The target was an N-acetyltransferase from Enterobacteriaceae.

Target sequence: MVDKHEEITLPIVLSCNYQSDITYPGQKQFDCGNPVIDKFVRASLKKSVRNSDCAAKALIDRQSGELIGICTFTAYSLEKQRVSGVLQGSQPSEIGVVRLVMLGVARKYQKRGFGQDLLCDFFEHVKRIHQALPIKGVYL

Starting binder sequence: MENLRYLGIQKATNEDGSEQTVYAFEDIADPEERGRFLFIDEENLEKVKEKAGGDITNLTIKEVFELLLDFLNVR

Folding the sequences together gives this model.
């Protein structure tokens, strides 16, 4: 009795935290069509994560190990302003948020829902951050 | 149905010292889960409004981000 259904129908993607000590196939040639994002992913992302200047969620092609897409984010502070509901009570002078900075999917993987997958991973990650740190929400 | 409530403007300072206007919304979609907020800059808010056909208050936070993915061609 052989179960062929699982092997022939599903390319598998892996969602993970980007790690600066791993070499991801395709990262140096990353091309999502946005030159600002492409340059950052190719030349700066590894160092930025290593230095704790940002964090990232990655989607990886499990079979090839290739980088499908990236979502970068950072802790950010907004200056306190008079805003109904946000400034109630003794609020701090700055508002802590998670800023989504970049989101890109390599061209050859585009139009397959991977941008939405990265976004879902980002929001699930923000929920975990909120459990550990007092943040008010997300910024873009 | 209203999922976002507009709260007003915040200011953000870019790395180059310039200021930008940031718009604040409260997520009110779930009356039992409050205290979550969306902050969005003017450029991105304009893009979302264009895609949504106007007012964004009937969108969830996730839907706002999804419309920006469509605008950026990275779906």

Every structure and binding outcome described here was computed, not measured.

## Variant 1: Ile9Val

Binding to the target under Ile9Val was predicted to be preserved. In the binder's first strand, isoleucine only grazed target Gln81 and Val83, and the shorter valine still brushed Gln81. So peripheral a side chain probably had little to lose. The starting design remained the current lead.

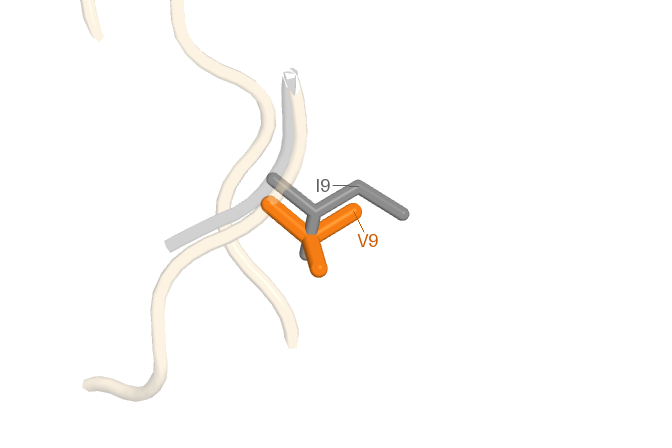
Ile9Val, with no target residue near enough to draw; close-ups show the old side chain in gray, the new one in orange and target residues in blue. Each close-up shows one of several predicted models, with close polar atoms joined by dashes; a bond that most other predictions lack is treated as absent in the text.

## Variant 2: Asn73Thr

With Asn73Thr applied to the binder, predicted binding stayed flat. This residue, in the binder's C-terminal loop, traded a faint contact with target Gln110 for an equally faint one with Asn34. Neither polar side chain engaged the target firmly, and the mutation was not kept.

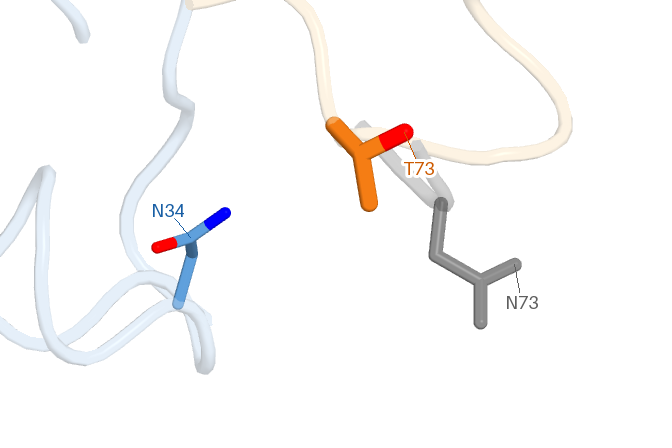
Asn73Thr near target Asn34, with the old binder overlaid on the new pose.

## Variant 3: Phe39Leu

What Phe39Leu did, in the model, was leave binding as it was. Like phenylalanine, leucine in the binder's third strand rested against target Leu78, Val97 and Tyr139, with backbone hydrogen bonds to Val138 and Leu140. A hydrophobic side chain apparently sufficed here without an aromatic ring. The current lead kept Phe39.

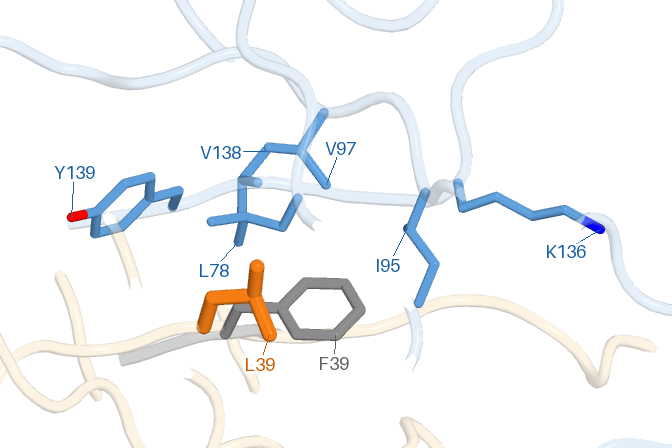
Phe39Leu among target Leu78, Val97, Val138 and Tyr139.

## Variant 4: Ala12Met + Gly35Asp + Ile40Phe

The prediction for Ala12Met + Gly35Asp + Ile40Phe was impaired binding. In the first strand, Met12 lay against target Leu78, Glu79 and Lys80, where alanine had made only glancing contacts. Loop residue Asp35 skimmed target Ile135 and Lys136, and Phe40 met Leu140 as isoleucine had.

Despite new hydrogen bonds elsewhere, binder Asp41 lost its backbone bond to target Leu140, and binder Val22 left Tyr139. The bulkier residues may have disturbed the strand pairing, but no single mutation could be blamed. All were dropped.

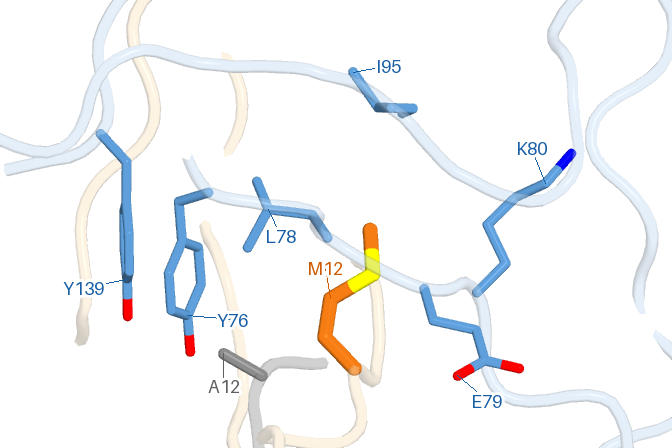
Ala12Met beside target Tyr76, Leu78, Glu79 and Lys80.

## Variant 5: Ile40Val + Ile61Arg + Phe65Leu

Given Ile40Val + Ile61Arg + Phe65Leu, the binder was expected to bind worse. Phe65, in its second helix, had filled a hydrophobic site formed by target Leu100, Leu119, Phe123, Val138 and Leu140, of which leucine reached only Leu119 and Phe123. Val40 all but lost Leu140. Arg61 still lay against Phe123 but brought a positive charge close to target Lys127.

Thinner packing and charge repulsion were both plausible causes, even though binder Leu38 gained contact with Val138 and Leu140. The current lead was unchanged.

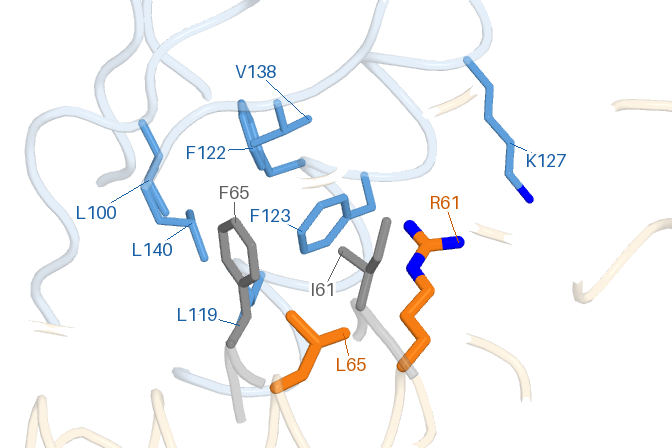
Phe65Leu and Ile61Arg with target Leu100, Leu119, Phe123, Lys127, Val138 and Leu140.

## Variant 6: Arg75Glu

Under Arg75Glu, modelled binding was preserved. The binder's terminal arginine had made backbone hydrogen bonds to target Lys111 and Gly113, whereas glutamate had no lasting contact. Those bonds and the positive charge therefore seemed to contribute little. The mutation was not adopted.

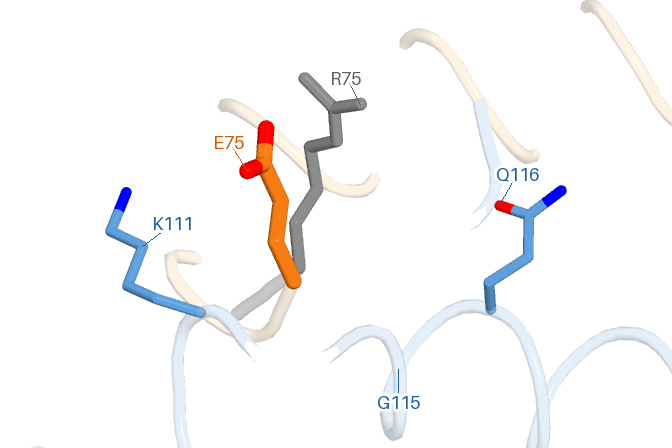
Arg75Glu near target Lys111, Gly115 and Gln116.

## Variant 7: Leu7Tyr

When Leu7Tyr was applied, computed binding stayed level. Leucine in the first strand had leaned on target Val86, but the larger, more polar tyrosine found no stable partner. Binder Val22 meanwhile gained contact with target Leu78. The Val86 contact appeared minor or easily offset, and Leu7 stayed.

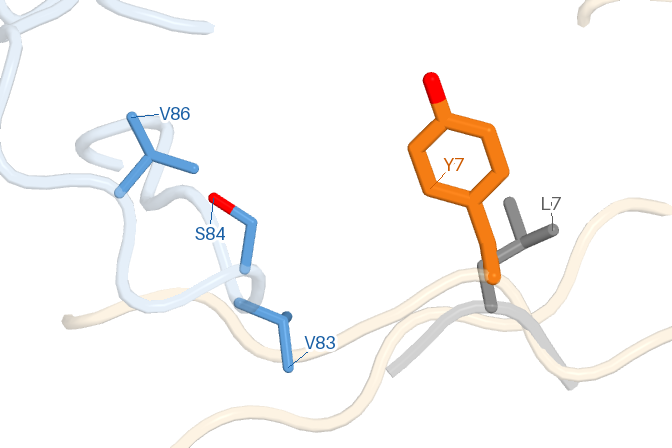
Leu7Tyr near target Val83, Ser84 and Val86.

## Variant 8: Lys62Pro

Lys62Pro essentially left predicted binding where it was. Proline lay against target Phe123 just as lysine had, suggesting that the contact needed no charge. Proline often disrupts helices, but this position near the start of the second helix seemed to accommodate it. It was not carried forward.

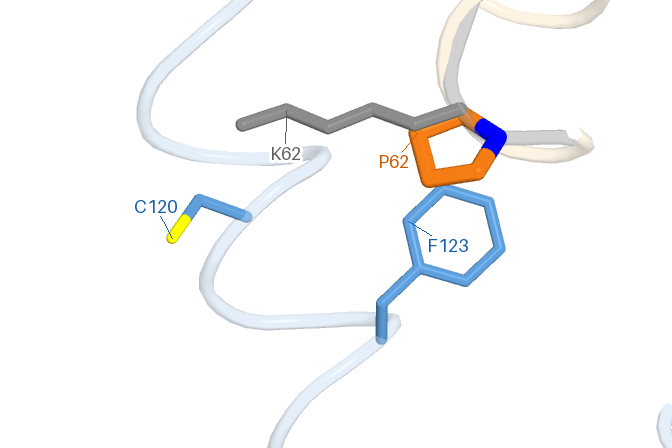
Lys62Pro beside target Cys120 and Phe123.

## Variant 9: Asn73Ser

The model gave unaltered binding for Asn73Ser. The small serine brushed target Cys32, Asn34, Leu103 and Gly104 in place of Gln110. As with threonine, the contacts at this loop position remained marginal, and the starting design was still the current lead.

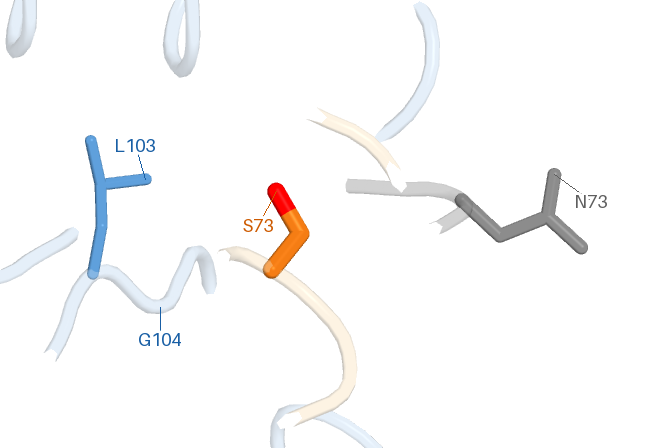
Asn73Ser near target Leu103 and Gly104, with the old binder overlaid on the new pose.

## Variant 10: Gly35Ile + Asn73Gln + Arg75Trp

Given Gly35Ile + Asn73Gln + Arg75Trp, the binder was predicted to bind better. Gly35 had merely grazed target Lys136, whereas isoleucine settled against Val126, Lys127 and Val138. Trp75 kept the backbone bond to Lys111 and spread its large ring over target Leu103, Val105, Gly115, Gln116 and Leu119. Next door, binder Val74 gained contact with target Cys32 and Asn34 and a backbone hydrogen bond to Val105. Gln73 stayed peripheral.

Burial of more hydrophobic surface by both loops was the likely explanation, although the mutations were not tested separately. This variant became the current lead.

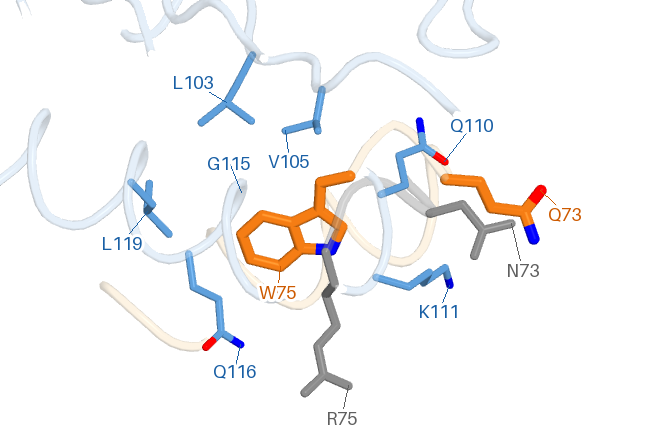
Arg75Trp and Asn73Gln with target Leu103, Val105, Gln110, Lys111, Gly115, Gln116 and Leu119.

## Variant 11: Asp41Glu

Binding under Asp41Glu was computed to be improved. Aspartate in the third strand had offered only a backbone hydrogen bond to target Leu140. Glutamate retained it, formed a salt bridge with target Arg99, and both lay against and hydrogen-bonded to Tyr139.

The charge was the same, so the extra methylene probably let the carboxylate reach its partners. That evidently outweighed the loss of hydrogen bonds from binder Thr13 to target Tyr76 and from binder Gln20 to Tyr139. Asp41Glu joined the current lead.

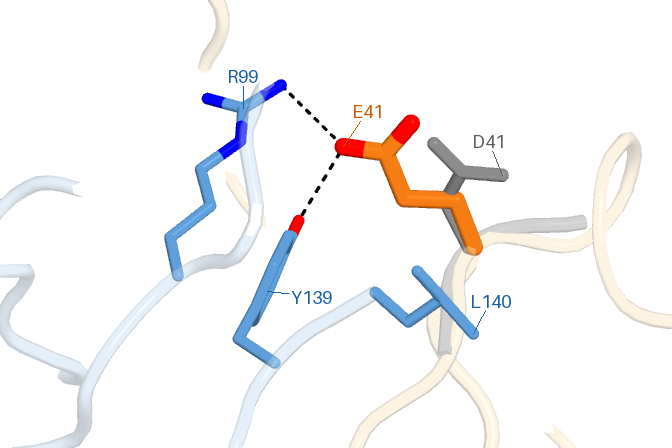
Asp41Glu with target Arg99, Tyr139 and Leu140.

## Variant 12: Gly8Leu + Lys11Trp + Ile35Trp

With Gly8Leu + Lys11Trp + Ile35Trp applied, predicted binding fell sharply. In the first strand, Leu8 lost glycine's slight contact with target Val86, while Trp11 leaned on Arg82, which lysine had only skimmed. In the current lead, Ile35 sat against target Phe123, Val126, Gly137 and Val138. Tryptophan kept Phe123 and Val126 but otherwise turned to Lys127, His130 and Ile135.

The binder moved on the target, Glu41 lost its salt bridge, and Trp75 lost its hold on Leu103 and Lys111. Excess bulk may have displaced the binder, though which mutation did so was unresolved. None was kept.

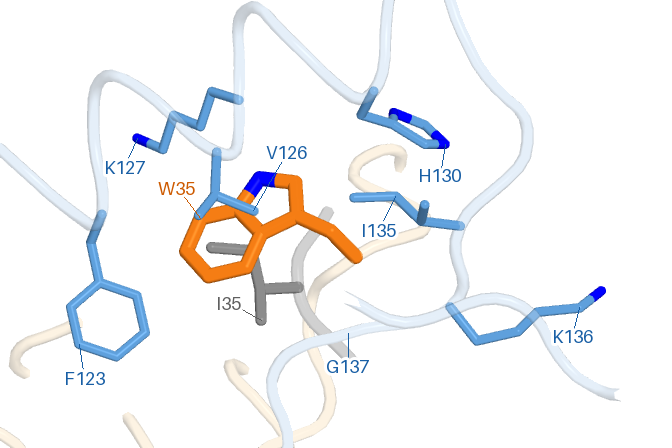
Ile35Trp among target Phe123, Val126, Lys127, His130 and Ile135.

## Variant 13: Glu33Arg + Phe65Ile + Glu66Met

What Glu33Arg + Phe65Ile + Glu66Met did was greatly reduce modelled binding. Loop residue 33 lost its faint contact with target Lys127, and Met66 in the second helix met Gln116 where glutamate had grazed Leu119. Ile65 held Leu119, Phe123 and Leu140 but gave up Leu100, Phe122 and Val138.

Binder Leu68 and Leu69 also lost contact with target Leu140 and Leu119, respectively, and the Glu41 salt bridge disappeared. As with Phe65Leu, a smaller side chain probably underfilled the hydrophobic site, though neither replacement was tested alone. The current lead stood.

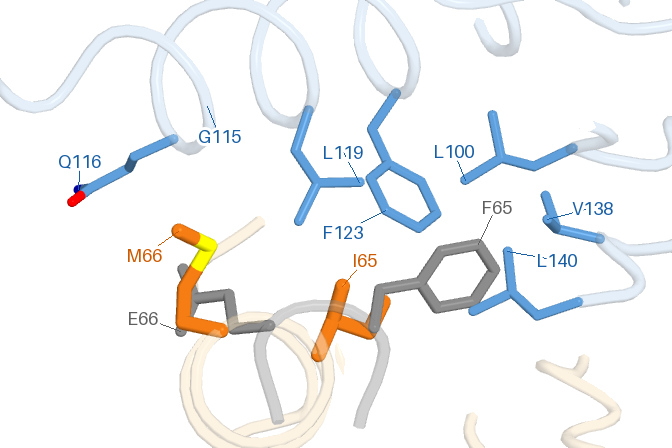
Phe65Ile and Glu66Met with target Leu100, Gln116, Leu119, Phe123, Val138 and Leu140.

## Variant 14: Lys62Arg

For Lys62Arg, the prediction was unaltered binding. Arginine kept both the positive charge and the contact with target Phe123. Together with the proline result, this suggested a tolerant helix position. Lys62 was retained.

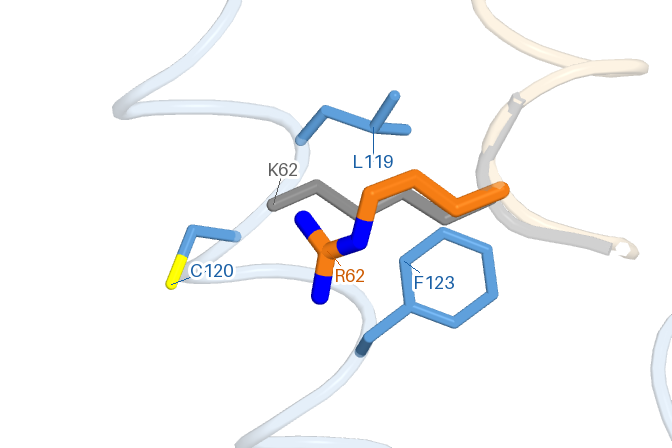
Lys62Arg beside target Leu119, Cys120 and Phe123.

## Variant 15: Glu33Asp + Lys62His + Val74Asn

Given Glu33Asp + Lys62His + Val74Asn, the binder was expected to bind far worse. Asp33 grazed target Lys127 as before, and His62 added Leu119 and Cys120 to its Phe123 contact. Asn74 kept the backbone bond to Val105 and hydrogen-bonded to the backbone of Leu103, but lost valine's contact with Cys32 and Asn34. Binder Trp75 also came away from target Leu119 and Lys111.

A polar residue at 74 may have unseated the binder's tail, but the contacts did not fully explain so large a drop. The mutations were discarded.

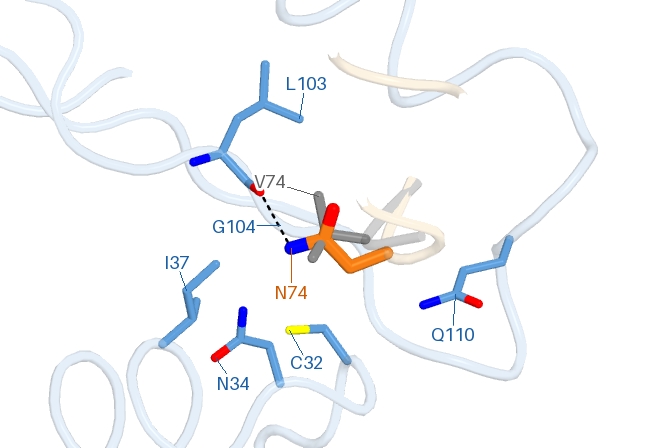
Val74Asn among target Cys32, Asn34, Ile37, Leu103 and Gly104.

## Variant 16: Phe37Lys + Ile40Val + Lys62Glu

Binding under Phe37Lys + Ile40Val + Lys62Glu was predicted to be impaired. In the third strand, Lys37 lost phenylalanine's contact with target Leu87 and the backbone bond to Lys136, while still lying against that positively charged residue. Val40 again hardly reached Leu140, and Glu62 preserved the Phe123 contact.

New hydrogen bonds from the first strand did not compensate. Weaker packing along the third strand was a plausible cause, although the individual effects could not be separated. The current lead was retained.

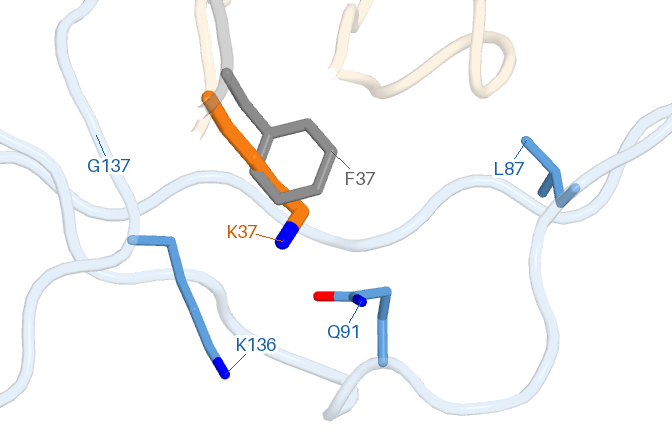
Phe37Lys near target Leu87, Gln91, Lys136 and Gly137.

## The resulting design

The best design was variant 11, which differed from the start by Gly35Ile + Asp41Glu + Asn73Gln + Arg75Trp. It was predicted to bind far better than the starting binder, with a confidently modelled interface.

Final binder sequence: MENLRYLGIQKATNEDGSEQTVYAFEDIADPEERIRFLFIEEENLEKVKEKAGGDITNLTIKEVFELLLDFLQVW

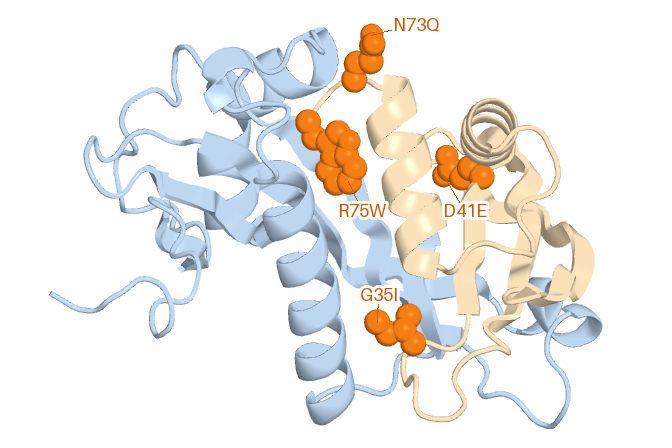
The final complex, with the target in pale blue, the binder in pale orange and side chains that differ from the start as orange spheres.

The predictions favored a binder that paired its third strand with the target backbone at Lys136, Val138 and Leu140. Hydrophobic side chains suited that strand: Phe37 against target Leu87, phenylalanine or leucine at 39 against Leu78, Val97 and Tyr139, and Ile40 against Leu140. At 41 they favored glutamate, long enough to reach target Arg99 and Tyr139, which was the only gain traced to a single mutation.

They also favored covering the hydrophobic surface around target Leu119 and Phe123, with binder Phe65 at the center, supported by Ile61, Leu68 and Leu69. Ile35 extended that cover toward target Val126, and Val74 and Trp75 toward Cys32 and Leu103. Binder positions 7, 9, 62 and 73 tolerated the single substitutions tried.

The changes to avoid, all inferred from combined mutations, were smaller side chains at binder positions 40 and 65, tryptophan at 35, lysine at 37, asparagine at 74, and a positive charge at 61 next to target Lys127.